The target is a pyridoxamine 5'-phosphate oxidase N-terminal domain-containing protein from Actinomycetota. Its site combines largely nonpolar strands with tyrosines from a nearby helix and loops that present leucine, arginine and lysine side chains.

Target sequence: MMALDVDDLSDEVLEFLRERHLATLTTLRTDGSPHVVAVGFSYDPDAKVARVITWATSQKAVNAGRMAAAGQRAAVSQVDGGRWLTLEGRVRLVTDPEQVRPGIEGYARRYREPKERDDRAVVEIDVDKILGRG

The starting design was a helical minibinder of 78 residues: HETKEEKKEKKKLREKLLDAMIDAEENEKATDHPTVMGALHLLQNYGKELSPAFLRFLIAAVKKLKKELDEADAKAAQ

Predicted structure:
């Protein structure tokens, strides 16, 4: 089974999303070509939001801001052996301190306390599609 | 057959590799660099099979990349 129910994820999938795994984030460049980079991310299954912390001038942040205005979709994918998940949905960029805080907290819970930055940004994906096997 | 102590050391080294990759990602040029992407691929697909020696090699390679990228950035800013 490839497509999962975003409203009813198994305990195994939820635990896999909490384990410390790095992932790849795919965004689109201005010319529509894919930009694929290594990231950490956190997933909030109640809000159905995947969050990648970054900074405002990073290429992934610039791509996400442009893509949001165009209603475009991004993906984040993690793999651990035979387990894999790809989380997909509409992307946005948030830069307001109160909006970035959930991403900072999610990163800290999953990985470690992030470096402090004055230029923090968070790429958020409103996840409406999850493919994989957890 | 691995002992509990050996499994614990390998897990600790995999965590150190992950931390080194996280540190490297503070320089955006690292995030799609073959060293980081290769380490990610190996960790994702073969992580529990990587020997301690190989894990230490990957950690050193990622840290060396970060240092070289940061030094290049610092020189360009002069």
């Amino acid at each position: 089974m490839m497509a999962l129910d975003v409203d009813d994820l198994s305990d195994e999938v939820l635990e896999f999303l909490r384990e410390r795994h790095l992932a790849t984030l795919t965004t689109l460049r201005t010319d529509g070509s894919p930009h694929v980079v290594a990231v950490g991310f956190s997933y909030d299954p109640d809000a159905k939001v995947a969050r990648v912390i970054t900074w405002a001038t990073s290429q992934k942040a610039v791509n996400a801001g442009r893509m949001a205005a165009a209603g475009q979709r991004a993906a984040v994918s993690q793999v651990d052996g035979g387990r894999w998940l790809t989380l997909e949905g509409r992307v946005r960029l948030v830069t307001d301190p109160e909006q970035v805080r959930p991403g900072i907290e999610g990163y800290a819970r999953r990985y470690r306390e992030p470096k402090e930055r004055d230029d923090r940004a968070v790429v958020e994906i409103d996840v409406d599609k999850i493919l994989g096997r957890g | 057959h691995e002992t509990k102590e050996e499994k614990k050391e390998k897990k600790k080294l995999r965590e150190k590799l992950l931390d080194a990759m996280i540190d490297a990602e503070e320089n955006e040029k690292a995030t799609d660099h073959p060293t980081v992407m290769g380490a990610l691929h190996l960790l994702q697909n073969y992580g529990k099979e990587l020997s301690p020696a190989f894990l230490r090699f990957l950690i050193a390679a990622v840290k060396k990349l970060k240092k070289e990228l940061d030094e290049a950035d610092a020189k360009a800013a002069q």

In the starting model, the binder's first helix lay against target Leu22 and formed salt bridges with target Arg20 and Arg112. The following loop ran past target Trp55 and Val37, and the second helix reached target Val79 and Gly81. Every structure and outcome here came from computational prediction, with no assay behind it. Each variant was built on and compared with the best design so far, called the reference.

## Variant 1

Leu18Phe + Asp19Gln + Glu26His underperformed the starting design by a wide margin in silico. In the binder's first helix, Leu18 had rested against target Arg20 and Leu22, Asp19 had paired with that arginine, and Glu26 had touched target Lys115. The variant could not be placed reliably, so crowding and lost charge pairing are only possible explanations.

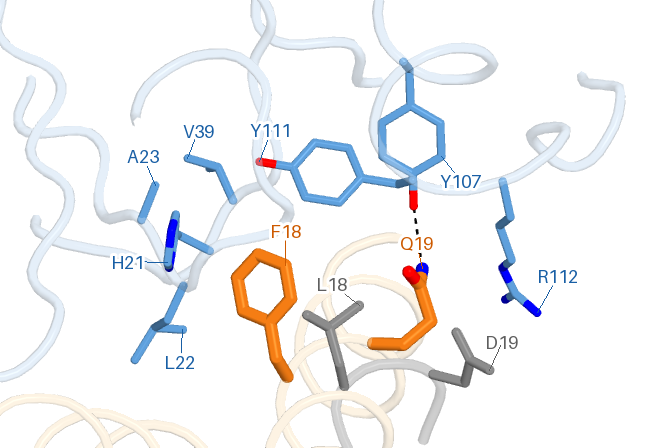
Leu18Phe and Asp19Gln are shown near target His21, Leu22 and Tyr111, with old side chains gray, new ones orange and target residues blue. In every panel, a dashed line is a polar contact in that particular model; only those that persist from model to model count as bonds in the text.

## Variant 2

Leu18Phe + Asp23Glu was predicted to bind far more weakly. Again there was no trustworthy pose. Glutamate preserved the charge that binder Asp23 had offered target Arg112, so suspicion falls on the bulky phenylalanine shared with variant 1, although it was never tested alone.

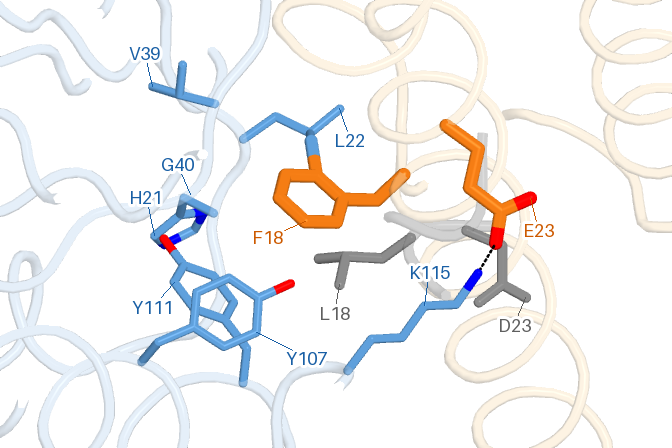
Leu18Phe and Asp23Glu appear with target Leu22, Tyr107, Tyr111 and Lys115.

## Variant 3

Ile22Val + Glu28Phe came out behind in the prediction. The shorter valine touched target Leu22 and Arg112 but no longer reached Tyr111. In the binder's loop, Phe28 kept contact with target Trp55 while giving up Ser58 and a hydrogen bond to the Gln59 backbone, which a phenyl ring cannot make. Either mutation could have been responsible.

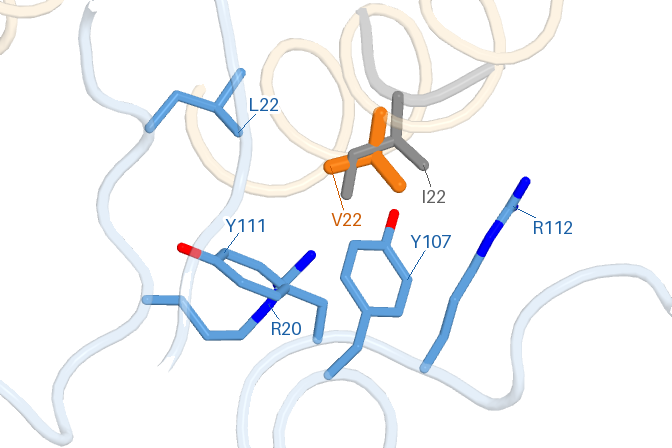
Ile22Val is shown among target Leu22, Tyr111 and Arg112.

## Variant 4

Glu25Ile + Asp32Ile + Leu40Met finished about level with the reference in silico and was not kept. Binder Glu25 had touched target Val39, whereas isoleucine also reached Leu22 and Ala38. The other mutated residues kept their partners, and binder Glu26 gained a salt bridge to target Arg112. The added contacts brought no net benefit, perhaps because the mutations offset one another.

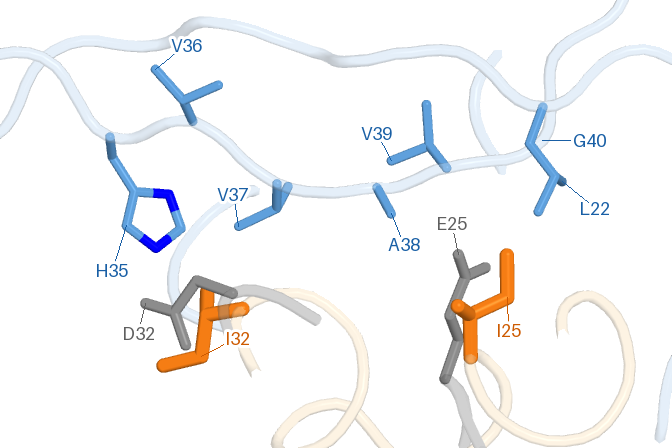
Glu25Ile and Asp32Ile are drawn beside target Leu22, Val37, Ala38 and Val39.

## Variant 5

Thr31Ile + Asp32Ala was expected to reduce affinity. In the binder's loop, Ile31 preserved threonine's contact with target Val37 and its backbone hydrogen bond to Ala38. Ala32, however, only grazed the valine that aspartate had leaned on, suggesting that a methyl group was too small to cover this strand.

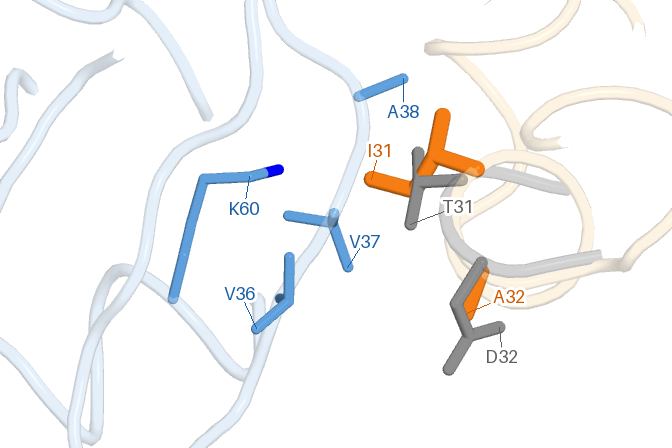
Thr31Ile and Asp32Ala appear alongside target Val36, Val37, Ala38 and Lys60.

## Variant 6

Thr31Ser + Leu40Ser underperformed in silico. Binder Ser31 lost the backbone hydrogen bond to target Ala38 and most of the contact with Val37. In the second helix, Ser40 hardly reached target Leu22 and Ala38, which leucine had covered. Small polar side chains probably left this nonpolar surface poorly filled.

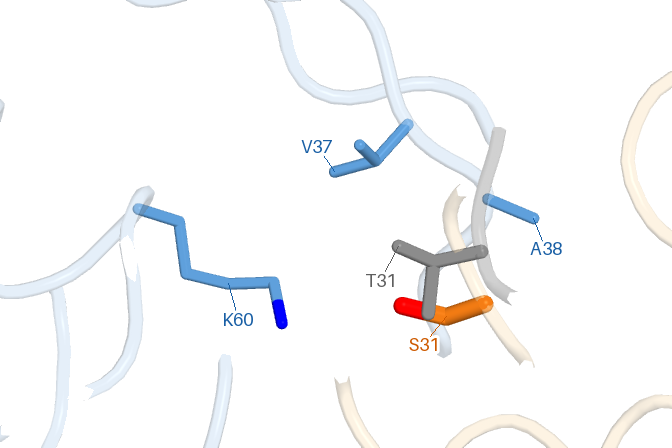
Thr31Ser is shown with target Val37, Ala38 and Lys60.

## Variant 7

Glu15Gln + Ile22Ala + Asp23Asn fell far behind in the prediction. These mutations neutralized acids that had paired with target Arg20 and Arg112 and trimmed the isoleucine lying against Tyr111 and Arg112. No dependable pose emerged, plausibly because the first helix lost charge pairing and nonpolar contact together.

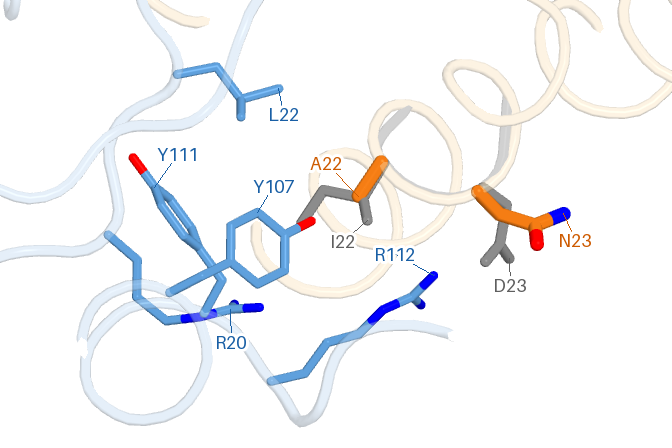
Ile22Ala and Asp23Asn are shown near target Tyr111 and Arg112, with the variant overlaid on the reference pose.

## Variant 8

Glu25Ile + Asp73Glu + Ala74Lys was predicted to bind more tightly and became the reference. Binder Ile25 again extended from target Val39 to Leu22 and Ala38, and binder Glu26 again paired with target Arg112. Positions 73 and 74, in the binder's third helix, had no lasting target contact before or after. Replacing a charge with hydrocarbon on a nonpolar patch is the likeliest explanation, but variant 4 carried the same isoleucine without a gain, so the accompanying mutations apparently mattered.

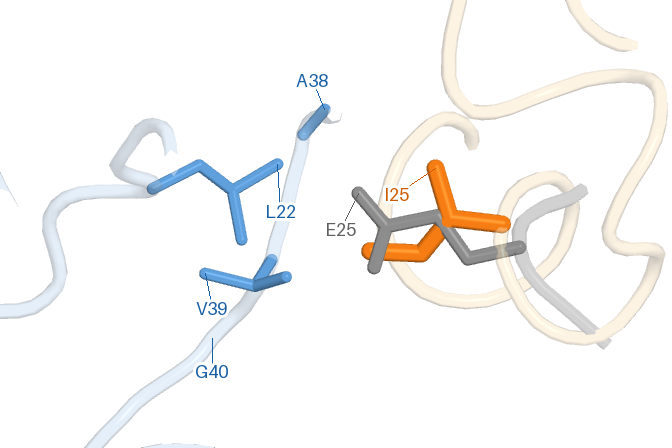
Glu25Ile is drawn with target Leu22, Ala38, Val39 and Gly40.

## Variant 9

Met21Leu + Thr35Ile outperformed the reference in silico, and both mutations were carried forward. Binder Leu21 touched target Leu22 less than methionine had, and position 35 in the second helix stayed clear of steady contact. Elsewhere, binder Gln44 gained a hydrogen bond to the target Leu22 backbone. The mutated residues' own contacts do not explain the improvement.

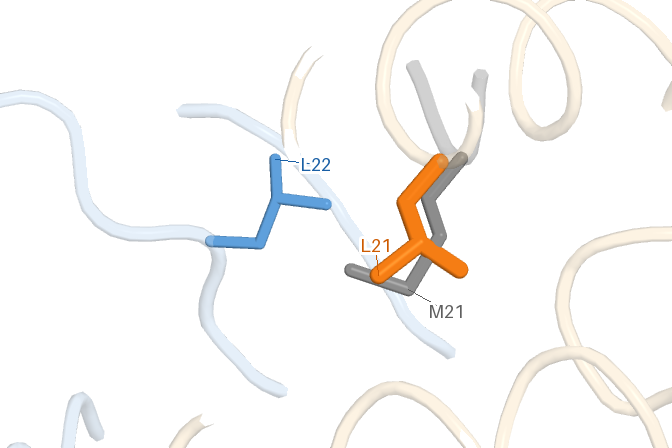
Met21Leu is shown next to target Leu22.

## Variant 10

Asp23Ile + Asp32Val was expected to reduce affinity sharply. Binder Ile23 could not sustain the salt bridge to target Arg112 and merely brushed it. Val32 still met target Val37, but binder Thr31 lost its contact there. Since a similar branched residue at position 32 was tolerated in variant 4, the missing salt bridge seems the stronger suspect.

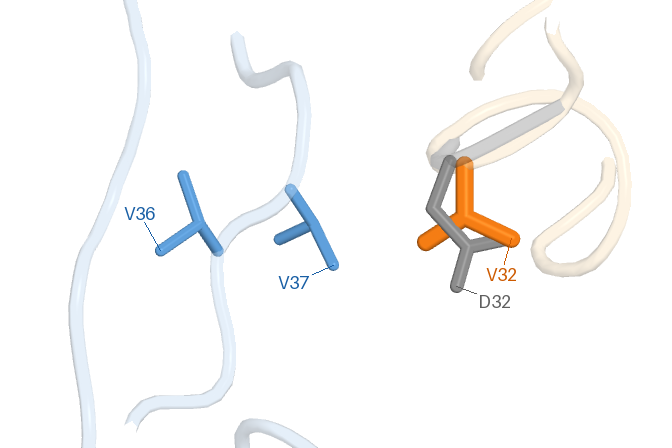
Asp32Val appears beside target Val36 and Val37.

## Variant 11

With Leu21Phe + Ile25Val + Glu26Asp, predicted binding was much weaker. Binder Phe21 made fuller contact with target Leu22, and Asp26 retained the salt bridge to target Arg112. Val25, though, kept only target Ala38, losing Leu22 and Val39, and binder Gln44 lost its hydrogen bond to the target Leu22 backbone. Valine may have been too short to span the patch.

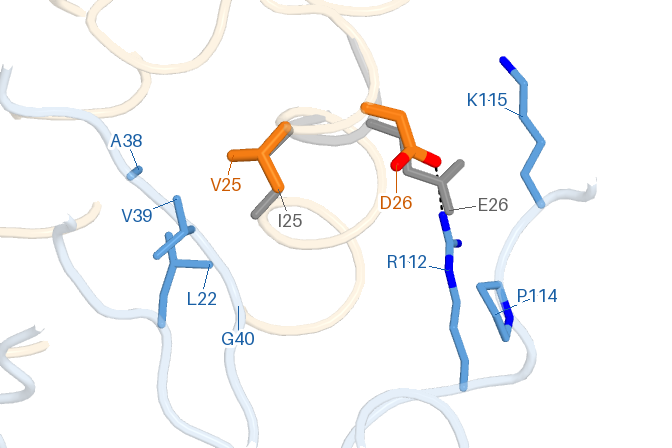
Ile25Val and Glu26Asp are shown with target Leu22, Ala38, Val39 and Arg112.

## Variant 12

Leu18Gln + Asn45Phe + Ala53Glu substantially underperformed in silico. Binder Gln18 stayed against target Arg20 and Leu22 and added hydrogen bonds to the arginine. Phe45 settled onto target Val79, position 53 remained outside the interface, and binder Ile25 slipped off target Leu22. The new hydrogen bonds may not have repaid the cost of putting a polar amide beside that leucine.

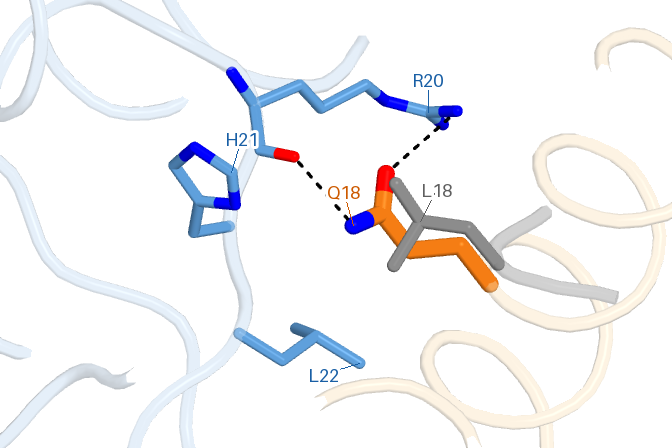
Leu18Gln is drawn near target Arg20, His21 and Leu22.

## Variant 13

The prediction put Ile25Gln + Gln44Ile far behind the reference. Binder Gln25 retained target Ala38 but lost Leu22 and Val39, as valine had. Ile44 still lay against target Val79, without the hydrogen bonds to the Leu22 and Gly81 backbones. The exchange seems to have mismatched both sites, though their contributions cannot be separated.

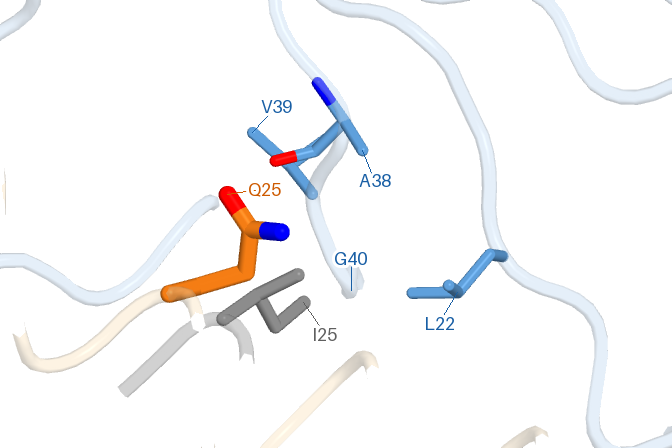
Ile25Gln appears with target Leu22, Ala38 and Val39.

## Variant 14

Asp32Gln + Leu40Phe was predicted to bind much more weakly. Binder Gln32 added a hydrogen bond to the target Val36 backbone, and Phe40 spread beyond target Leu22 to Ala23 and Ala38. Meanwhile, binder Gln44 lost its bond to the target Leu22 backbone. Despite touching more surface, the ring may have disturbed the seating of the second helix.

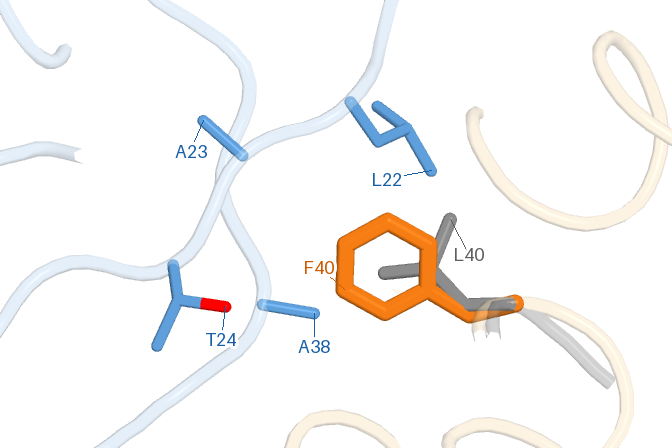
Leu40Phe is shown among target Leu22, Ala23, Thr24 and Ala38.

## Variant 15

Gln44Asp + Leu69Ile was expected to enhance affinity and became the reference. Binder Asp44 kept the contact with target Val79 and the backbone hydrogen bond to Gly81, but gave up the bond to Leu22, which was evidently dispensable. Position 69 in the third helix had no persistent target contact.

Farther away, binder Glu26 came against target Lys115, binder Asn27 met target Trp55, and binder Glu28 hydrogen-bonded to target Thr54. The benefit may therefore have come indirectly, through a better-seated loop.

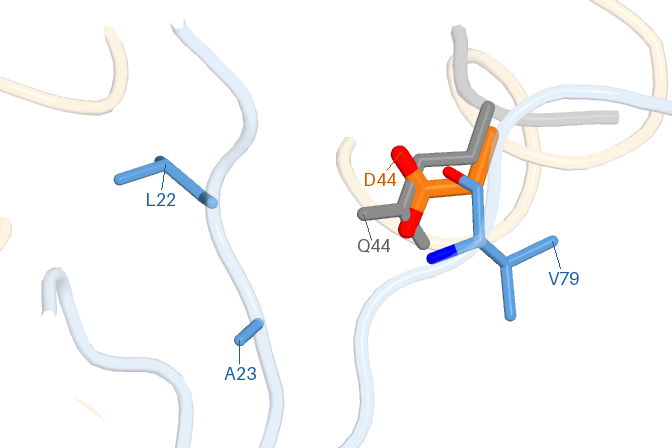
Gln44Asp is drawn with target Leu22, Ala23 and Val79.

## Variant 16

Ile22Asp + Glu28Ile + Val36Tyr underperformed heavily in silico. Binder Asp22 traded isoleucine's packing against target Leu22, Tyr111 and Arg112 for a hydrogen bond to Tyr107 and a salt bridge to Arg112. Ile28 only skimmed target Trp55, losing Thr54, Ser58 and a salt bridge to Lys60, while binder Tyr36 lost valine's faint contact with target Ala38. Reversing the polarity at binder positions 22 and 28 probably cost more than the new bonds returned.

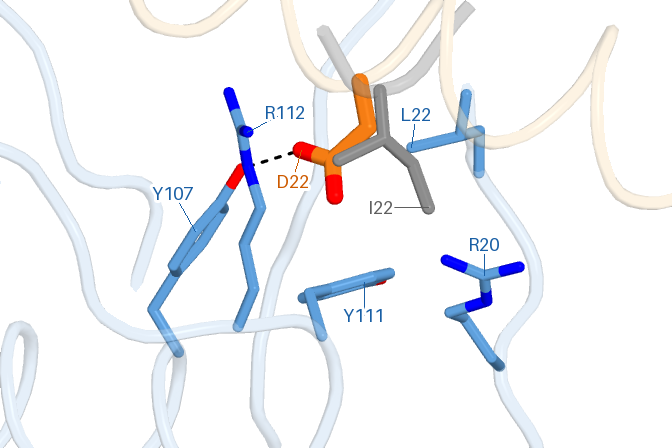
Ile22Asp appears among target Leu22, Tyr107, Tyr111 and Arg112.

## Variant 17

Ile22Leu + Asp44Gln came out behind in the prediction. The new leucine kept target Leu22 and Tyr111 but touched Tyr107 in place of Arg112. Binder Gln44 recovered its hydrogen bond to the target Leu22 backbone. The setback could reflect the altered branching, the partial reversal of variant 15, or both.

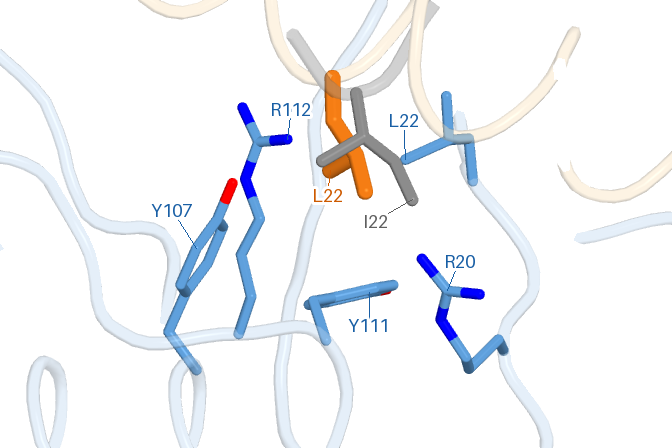
Ile22Leu is shown with target Leu22, Tyr107, Tyr111 and Arg112.

## Variant 18

A large drop in affinity was predicted for Glu15Lys + Glu26Pro. Binder Lys15 reversed the charge that had paired with target Arg20 and found no stable partner. Pro26 lost the salt bridge to target Arg112 and the hydrogen bond to the Lys115 backbone, and the adjacent binder loop lost contacts with target Thr54 and Trp55. Proline, lacking a backbone NH, may also have distorted the end of the helix.

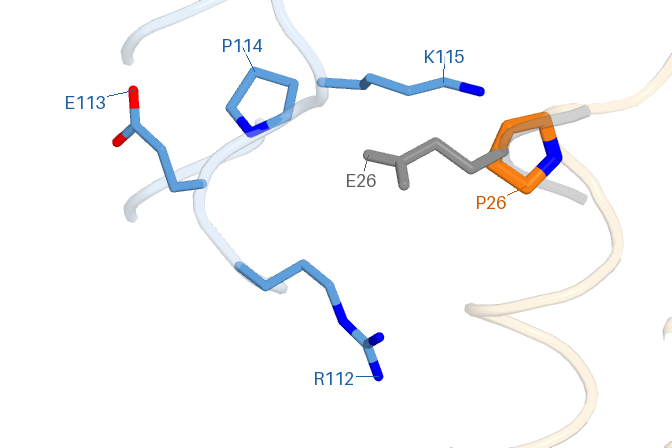
Glu26Pro is drawn beside target Arg112, Pro114 and Lys115.

## Variant 19

Leu40Tyr + Asp44Asn ended far behind the reference in the prediction. Binder Tyr40 reached past target Leu22 to Ala23, Thr24 and Ala38, hydrogen-bonding to the Thr24 backbone. Asn44 kept the bond to target Gly81 but lost Val79, while binder Glu26 and Asn27 let go of target Lys115 and Trp55, respectively. As in variant 14, an aromatic ring may have gained local contacts at the expense of the wider fit.

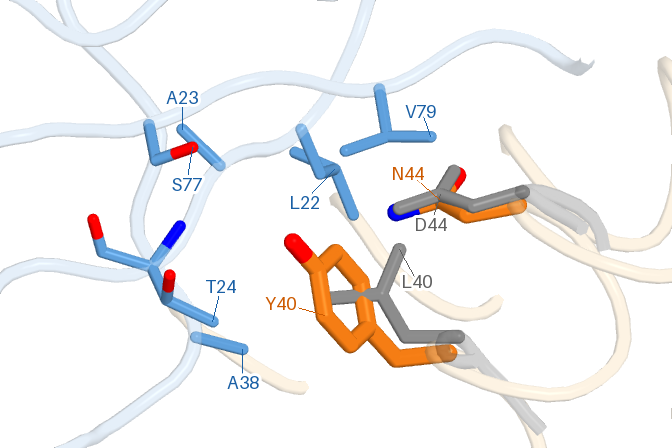
Leu40Tyr and Asp44Asn appear with target Leu22, Thr24, Ala38 and Val79.

## The resulting design and its lessons

Variant 15 was the best overall and came out far ahead of the start in the prediction. It carried Met21Leu + Glu25Ile + Thr35Ile + Gln44Asp + Leu69Ile + Asp73Glu + Ala74Lys, and its interface was modelled with confidence.

Final sequence: HETKEEKKEKKKLREKLLDALIDAIENEKATDHPIVMGALHLLDNYGKELSPAFLRFLIAAVKKLKKEIDEAEKKAAQ

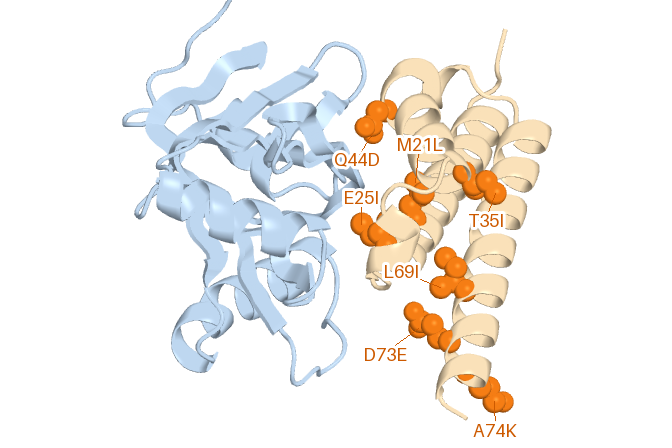
The whole final complex is shown with the target pale blue, the binder pale orange and side chains that differ from the start as orange spheres.

Because mutations always came in groups, the preferences at single positions remain inferences. The predictions favored a medium-sized aliphatic cluster around target Leu22, made of binder Leu18, Ile22, Ile25 and Leu40, with Ile25 also covering target Ala38 and Val39. Around it they favored acids: binder Glu15 and Asp19 facing target Arg20, Asp23 and Glu26 facing target Arg112, and Glu28 facing target Lys60 and Thr54. Binder Thr31 and Asp44 completed the interface through backbone hydrogen bonds to target Ala38 and Gly81, with binder Asn27 against target Trp55 and Met37 over target Val37 and Ala38.

The predictions disfavored variants that put aromatic rings at binder positions 18 or 40, made the aliphatic cluster smaller or more polar, or removed the acids facing the target's basic residues. Extra contacts alone were a poor guide: what the predictions favored was a closely fitting nonpolar center with a complementary charged rim.